Student: The target is a putative globin from Halieaceae: MQQSFDEIFSASYERVLGAGAYNEPLIAGFYDRFLASSTEIADRFRNTDMSRQMTMLHDSLQTLVDFNRQRRLSPQMSRLATVHARKGHDIRPELYGLWLDALLATVAETDPDWSDDVELAWRLTLAPGIAYLQYGYEAN

The starting antibody Fv, numbered sequentially along each chain, is: VH: QVQLVQSGAEVKKPGASVKVSCKAFGYTLTDYQLHWVRQAPGQGLEWVGWINPADGVTNYAQKFQGRVTMTRDTSISTAYMELSRLRSDDTAVYYCARYNYVTQTFRIWGQGTMVTVSS VL: DIQMTQSPSSVSASVGDRVTIACRASESIDNYLNWYQQRPGKAPQLLIYAASTLQSGVPSRFSGSGSGTDFTLTINSLQPEDFATYYCQQGDDLSATFGGGTKLEIK

This is the structural model for those sequences.
Amino acid sequence: MQQSFDEIFSASYERVLGAGAYNEPLIAGFYDRFLASSTEIADRFRNTDMSRQMTMLHDSLQTLVDFNRQRRLSPQMSRLATVHARKGHDIRPELYGLWLDALLATVAETDPDWSDDVELAWRLTLAPGIAYLQYGYEAN
Amino acid sequence: QVQLVQSGAEVKKPGASVKVSCKAFGYTLTDYQLHWVRQAPGQGLEWVGWINPADGVTNYAQKFQGRVTMTRDTSISTAYMELSRLRSDDTAVYYCARYNYVTQTFRIWGQGTMVTVSS
Amino acid sequence: DIQMTQSPSSVSASVGDRVTIACRASESIDNYLNWYQQRPGKAPQLLIYAASTLQSGVPSRFSGSGSGTDFTLTINSLQPEDFATYYCQQGDDLSATFGGGTKLEIK
Repeated sequence: MQQSFDEIFSASYERVLGAGAYNEPLIAGFYDRFLASSTEIADRFRNTDMSRQMTMLHDSLQTLVDFNRQRRLSPQMSRLATVHARKGHDIRPELYGLWLDALLATVAETDPDWSDDVELAWRLTLAPGIAYLQYGYEAN
Repeated sequence: QVQLVQSGAEVKKPGASVKVSCKAFGYTLTDYQLHWVRQAPGQGLEWVGWINPADGVTNYAQKFQGRVTMTRDTSISTAYMELSRLRSDDTAVYYCARYNYVTQTFRIWGQGTMVTVSS
Repeated sequence: DIQMTQSPSSVSASVGDRVTIACRASESIDNYLNWYQQRPGKAPQLLIYAASTLQSGVPSRFSGSGSGTDFTLTINSLQPEDFATYYCQQGDDLSATFGGGTKLEIK
């Protein structure tokens, strides 16, 4: 019996984040990789309160997962799009690739059952939210 | 087992160049920024500069501008620091150290490479 | 550039003593201050980060305090392995500036 990608994702998410619990080592490992992925990104985070950023990532992941499952906007998702747009933190659409790669590298090191199917499940689950954030960058 | 392993001791004459290597084990070199720090005998720690292995961007302390070059070869998980036009006061142990952005710390250090500059 | 000044440059103490080491930054670095221990012939090892947070595996006899420009490292009940050189280091920017060091010697 084959699992769906939703089932594969949910199992991996439970293994690494435990029913949405805050996982500081995973989130810290993500930011270490993300900030190292580009000196430009590192410069943007200079003088940033990293403990606040880690909390915001935790909440953002939940928002992106919920967006994929509900297939409609929430106040949380709209706020996330505004914060990342040109007028917010100016997160250009091309930076989401580096963001996603850093996240998946961190999950891969954390998840004992990591596989190509798990990677694809994560990518599929996060893709709608990332596309929405990329689309909203210019927000005319 | 995350570790940084550096090349062996070097003895050089004034005016020569030295290239110290720092090989990463147990992690992907491009995941972390790498710094170089030196220590002359009986002296304190002196920052030389950093390289971001992911994009090759470098930043050097003003004292070393024009004499130091930091590079990396990601295919063999190795970073390099080359110091040219060596002087006797460049005699020091040279360390590579991995930078953690979130804590803003150096938790992983290489074992150090002694560079001796003498006539 | 942020300058880091440590005092004293050396201190003589006995096993069991309490020692304090001071570090001052030339401008405010909030709590972005780290402490390292270096034993002879070895690379530095992180002891404390964010001014007061002990690195995993560091004995509780070590403690750090301070914010802004003035910081202290305290070692309670010195042990033989604590005789080493201690460095503060500002983590406020990437130009990792170290203090001049404090050599802790056995009396």

Tutor: Every structure and outcome here reflects a computed prediction of the interface rather than a laboratory measurement.

Student: What does VH N100Y do?

Tutor: The calculation favors it, so this candidate becomes the parent. In CDR-H3, asparagine's hydrogen bond to target D32 gives way to tyrosine packing against that residue. VL D93 also gains a salt bridge to target R46, though it approaches the like-charged target D43. The benefit may come from the ring's broader surface or from that wider adjustment.

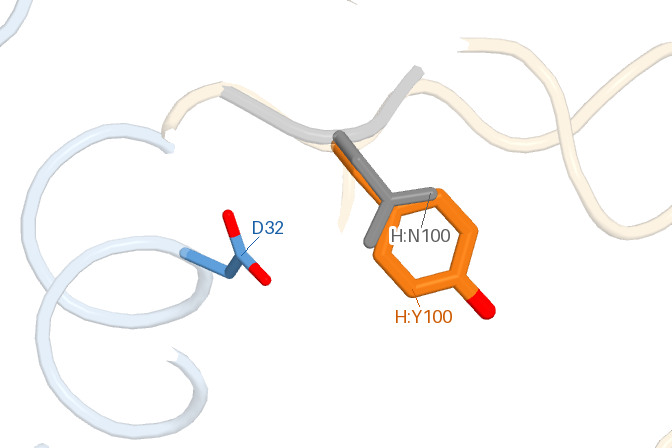
VH N100Y beside target D32, with the old side chain gray, the new one orange and the target blue. Throughout, dashed lines are the polar contacts of just the one model drawn; the discussion ignores those that don't recur across predictions.

Student: What about VH D55N and V102N with VL Y32T?

Tutor: That candidate is strongly disfavored, and the parent stays. No reliable binding arrangement emerges. In the parent, VH D55 hydrogen-bonds to target T39, VL Y32 grazes target T48, and VH V102 nestles against target A28, Y31, D32 and M50. A polar amide may suit that largely nonpolar patch poorly, but the mutations' effects cannot be separated.

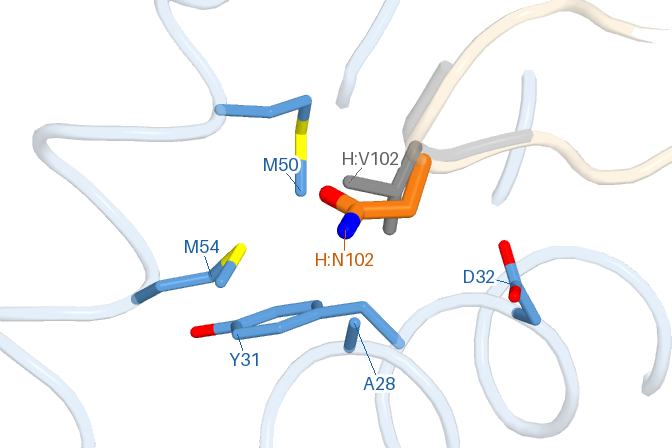
VH V102N, laid onto the parent's pose, among target A28, Y31, D32, M50 and M54.

Student: And VH A54I and V102R with VL L94E?

Tutor: These are heavily disfavored too, leaving the antibody's placement uncertain. The parent's small VH A54 lies against target S37, and VL L94 against target R46. Crowding near S37 or burying arginine's charge near target M50 could be responsible, though neither is tested alone.

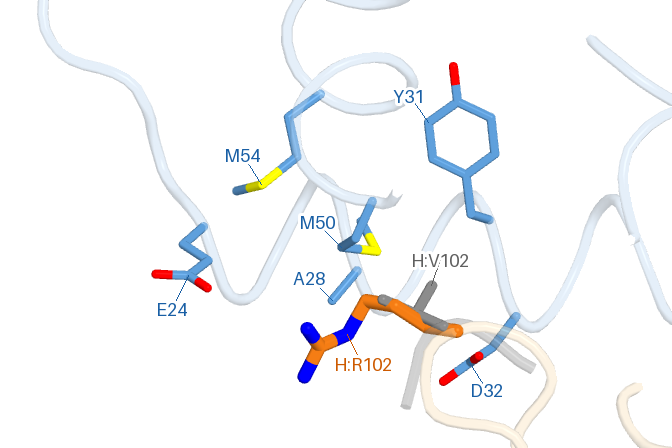
VH V102R with target E24, A28, Y31, D32, M50 and M54.

Student: How does VH V102Y fare alone?

Tutor: It comes out about level, so the parent is kept. Tyrosine preserves the backbone hydrogen bond to target D32 and the packing against A28 and M50, while trading packing on Y31 and D32 for E24 and M54. VL D93 loses both its salt bridge and its like-charge encounter. The patch apparently accommodates a ring without rewarding it.

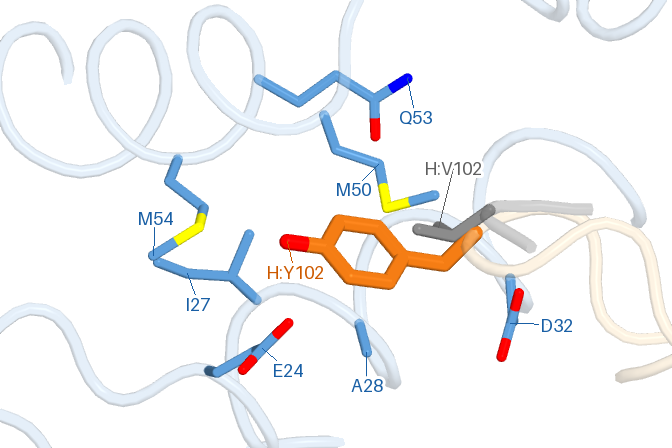
VH V102Y near target E24, A28, D32, M50 and M54.

Student: What happens with VH N52Y, V57I and Y101F?

Tutor: The calculation disfavors them by a wide margin and gives no dependable pose. In the parent's CDR-H2, N52 hydrogen-bonds to target T39 and the A36 backbone, while VH V57 rests on T39. VH Y101 covers target L35, A36 and A42. Replacing the compact asparagine with a bulky ring plausibly breaks its bonds, but the other mutations may contribute.

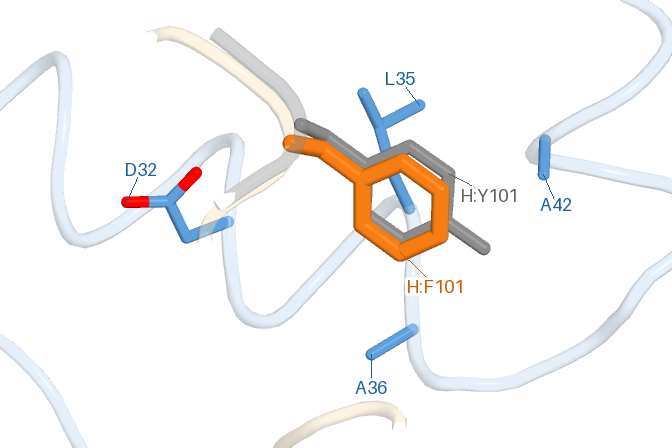
VH Y101F beside target D32, L35, A36 and A42.

Student: And VH V57I by itself?

Tutor: The calculation is essentially indifferent, and the parent stands. Isoleucine leans on target T39 just as valine does. That suggests the previous candidate's trouble involves VH N52Y, Y101F or both.

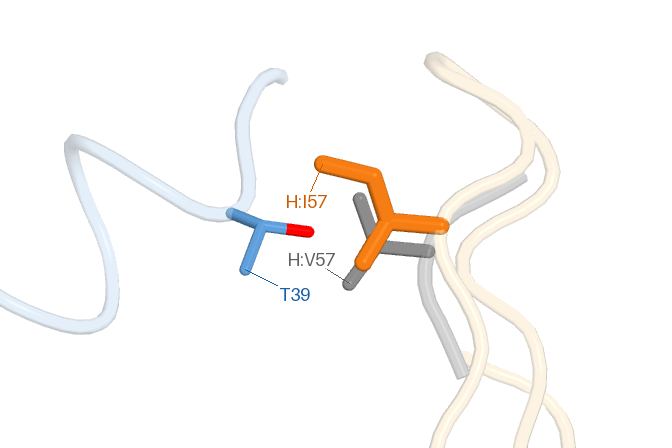
VH V57I next to target T39.

Student: Suppose VH V57I and V102Y come together with VH Q104R?

Tutor: This combination is favored and becomes the parent. VH I57 still contacts target T39, and VH Y102 now hydrogen-bonds to target E24. Whereas VH Q104 has no stable partner, arginine hydrogen-bonds to target N47 and the R46 backbone, despite R46's positive charge. The VL D92 backbone also bonds to R46, while VL D93 loses its charge interactions. Since the other mutations are each neutral alone, arginine's reach into this target loop is a tempting explanation, but they may act together.

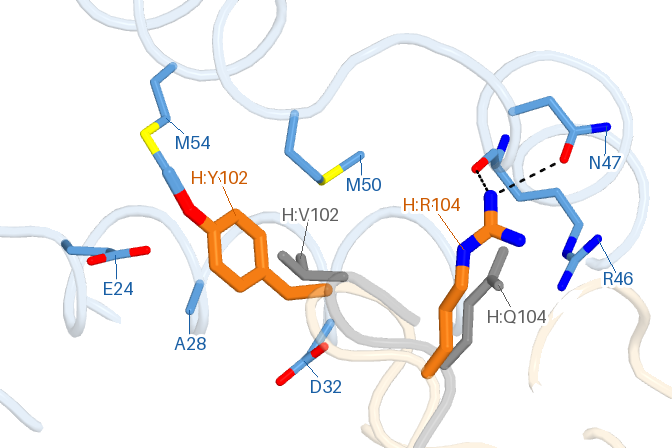
VH V102Y and Q104R with target E24, A28, D32, R46, N47, M50 and M54.

Student: What of VH T30M and Y100N with VL D93W?

Tutor: They are disfavored and not carried forward. VH position 30 only brushes target A36 either way, and VH N100 recovers its hydrogen bond to target D32. VL W93 goes from aspartate's marginal contact to covering target T39, A42, D43 and R46, with a hydrogen bond to the A42 backbone, and VL D92 gains a salt bridge to R46. However, VH Y102 loses packing against target E24, and VH R104 its bond to target N47. Those losses, along with the VH Y100 ring, may outweigh the new contacts.

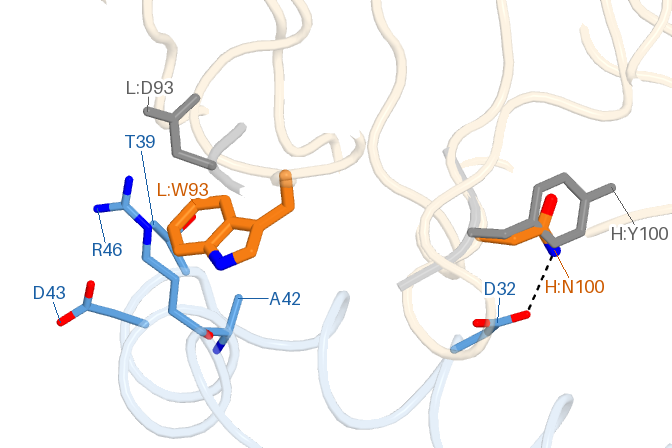
VL D93W and VH Y100N, with the old binder laid onto the new pose, near target D32, T39, A42, D43 and R46.

Student: How about VH D31M and R104Q with VL L94Q?

Tutor: The calculation disfavors this candidate, so the parent holds. In CDR-H1, methionine touches target R33 and A105 but cannot keep aspartate's salt bridge to R33. VH Q104 lets go of target R46 and N47, VL Q94 only skims R46 where leucine packs against it, and VL D92 loses its backbone bond there. A looser hold on that loop is a plausible cause.

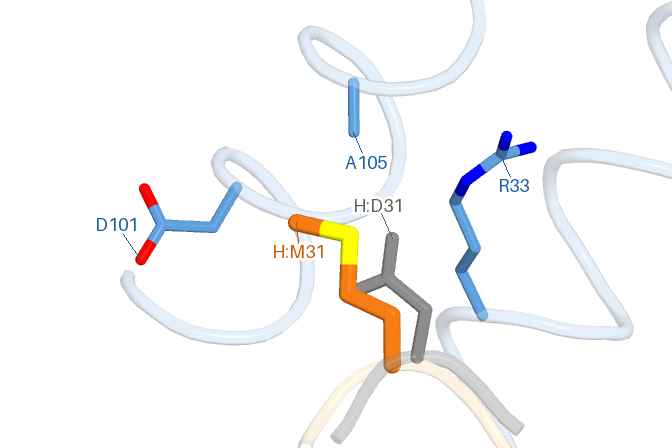
VH D31M with target R33, D101 and A105.

Student: What comes of VH D31H, Q33A and R107K?

Tutor: They are favored by the calculation, and all pass into the new parent. VH H31 stays against target R33 without the salt bridge. VH position 33 remains at the fringe of target A36, and VH K107 loses arginine's faint contact with target D32. These contacts do not explain the gain, though the salt bridge appears dispensable here.

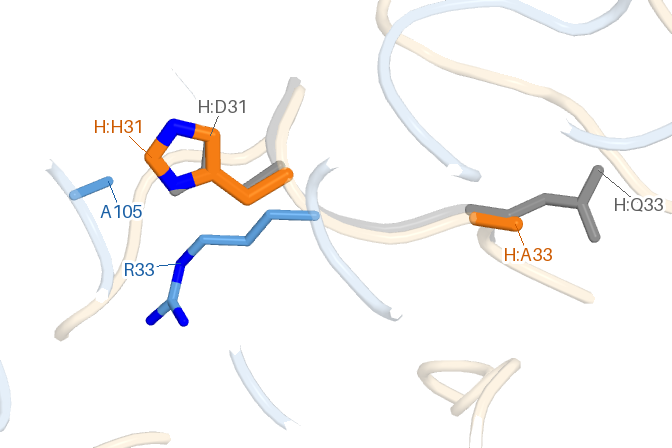
VH D31H and Q33A with target R33 and A105.

Student: And VH N52G, A54P and Y102R?

Tutor: This set is sharply disfavored and dropped, with no trustworthy pose to inspect. Glycine lacks the side chain that bonds to target A36 and T39, and proline could distort CDR-H2 beside target S37. Arginine again brings charge to the patch around target M50. Any of these could matter.

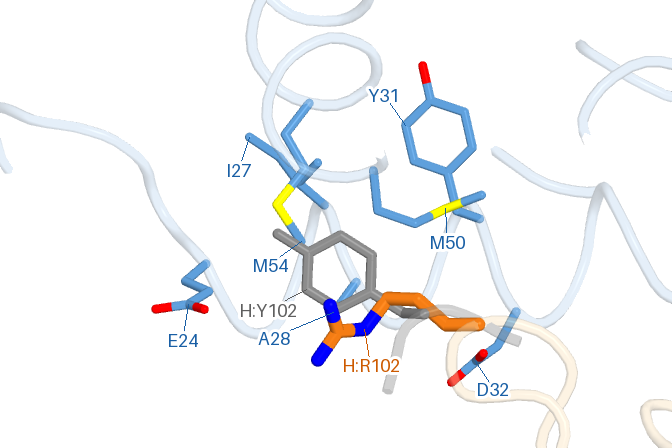
VH Y102R among target E24, A28, Y31, D32, M50 and M54.

Student: What does VH Y102V do in this parent?

Tutor: It is neither favored nor disfavored, and tyrosine stays. Valine gives up the hydrogen bond and packing with target E24 but keeps A28, Y31, M50 and the backbone bond to D32. That shared core seems more important than reaching E24.

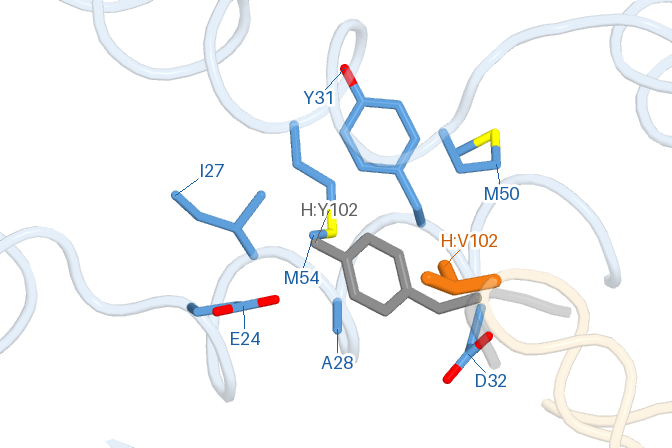
VH Y102V beside target E24, A28, Y31, D32, M50 and M54.

Student: What about VH Y32F, N52Y and Y102F?

Tutor: The calculation strongly disfavors them, leaving the parent unchanged. VH F32 adds target R33 to its contact with D32. VH Y52 spreads over target A36, S38, T39 and A42 but loses asparagine's hydrogen bonds. VH F102 loses the hydrogen bond to target E24, which valine manages without. Suspicion therefore falls on VH N52Y, although no candidate isolates it.

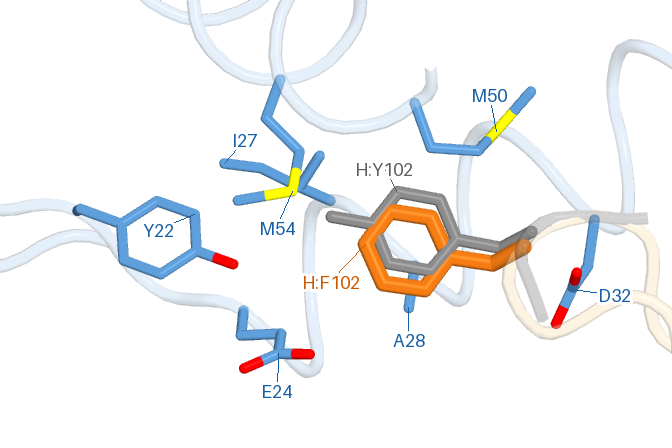
VH Y102F near target E24, A28, D32, M50 and M54.

Student: And VH Y100I?

Tutor: It is disfavored, so tyrosine remains. The ring lies against target D32, whereas isoleucine hardly reaches it. With asparagine also less favored here, a broad, flat side chain seems preferable to either a small polar or a branched nonpolar one.

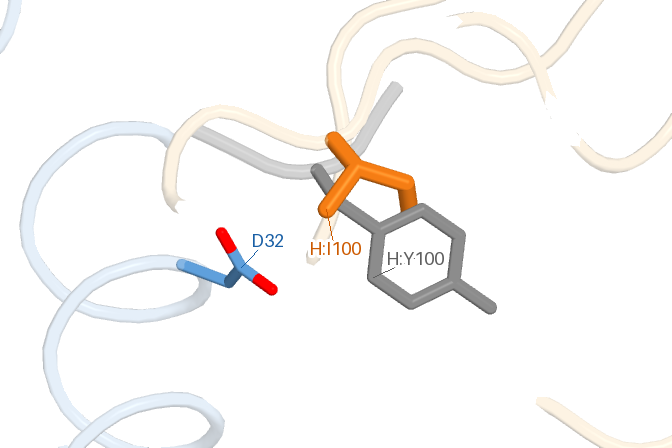
VH Y100I next to target D32.

Student: Which design comes out best overall?

Tutor: The one carrying VH D31H, Q33A, V57I, N100Y, V102Y, Q104R and R107K, with VL unchanged. It is strongly favored over the start, and its interface is confidently predicted: VH: QVQLVQSGAEVKKPGASVKVSCKAFGYTLTHYALHWVRQAPGQGLEWVGWINPADGITNYAQKFQGRVTMTRDTSISTAYMELSRLRSDDTAVYYCARYYYYTRTFKIWGQGTMVTVSS VL: DIQMTQSPSSVSASVGDRVTIACRASESIDNYLNWYQQRPGKAPQLLIYAASTLQSGVPSRFSGSGSGTDFTLTINSLQPEDFATYYCQQGDDLSATFGGGTKLEIK

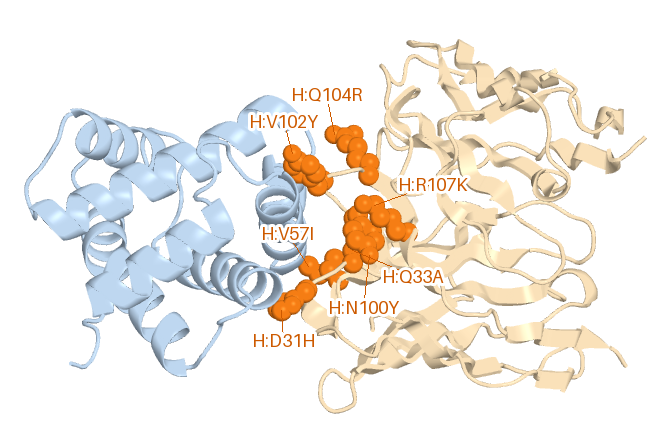
The final complex, with the target pale blue, the binder pale orange and side chains that differ from the start as orange spheres.

Student: So what does this target want from a binder?

Tutor: The predictions favor CDR-H3 seated around target D32, with a tyrosine at VH 100 and backbone hydrogen bonds from VH 101 and 102. VH Y101 covers target L35, A36 and A42, while valine or tyrosine at VH 102 fills the patch at target A28, Y31 and M50. Arginine at VH 104, reaching the target R46 backbone, belongs to the favored combination.

In CDR-H2, favored designs keep compact hydrogen-bonding N52 and D55 facing target T39, a small VH A54 against target S37, and valine or isoleucine at VH 57. In CDR-H1, H31 and Y32 rest on target R33 and D32, with no salt bridge required.

The predictions argue against isoleucine or asparagine at VH 100. They also caution against replacing VH N52 or placing asparagine or arginine at VH 102, although that evidence comes only from combined mutations.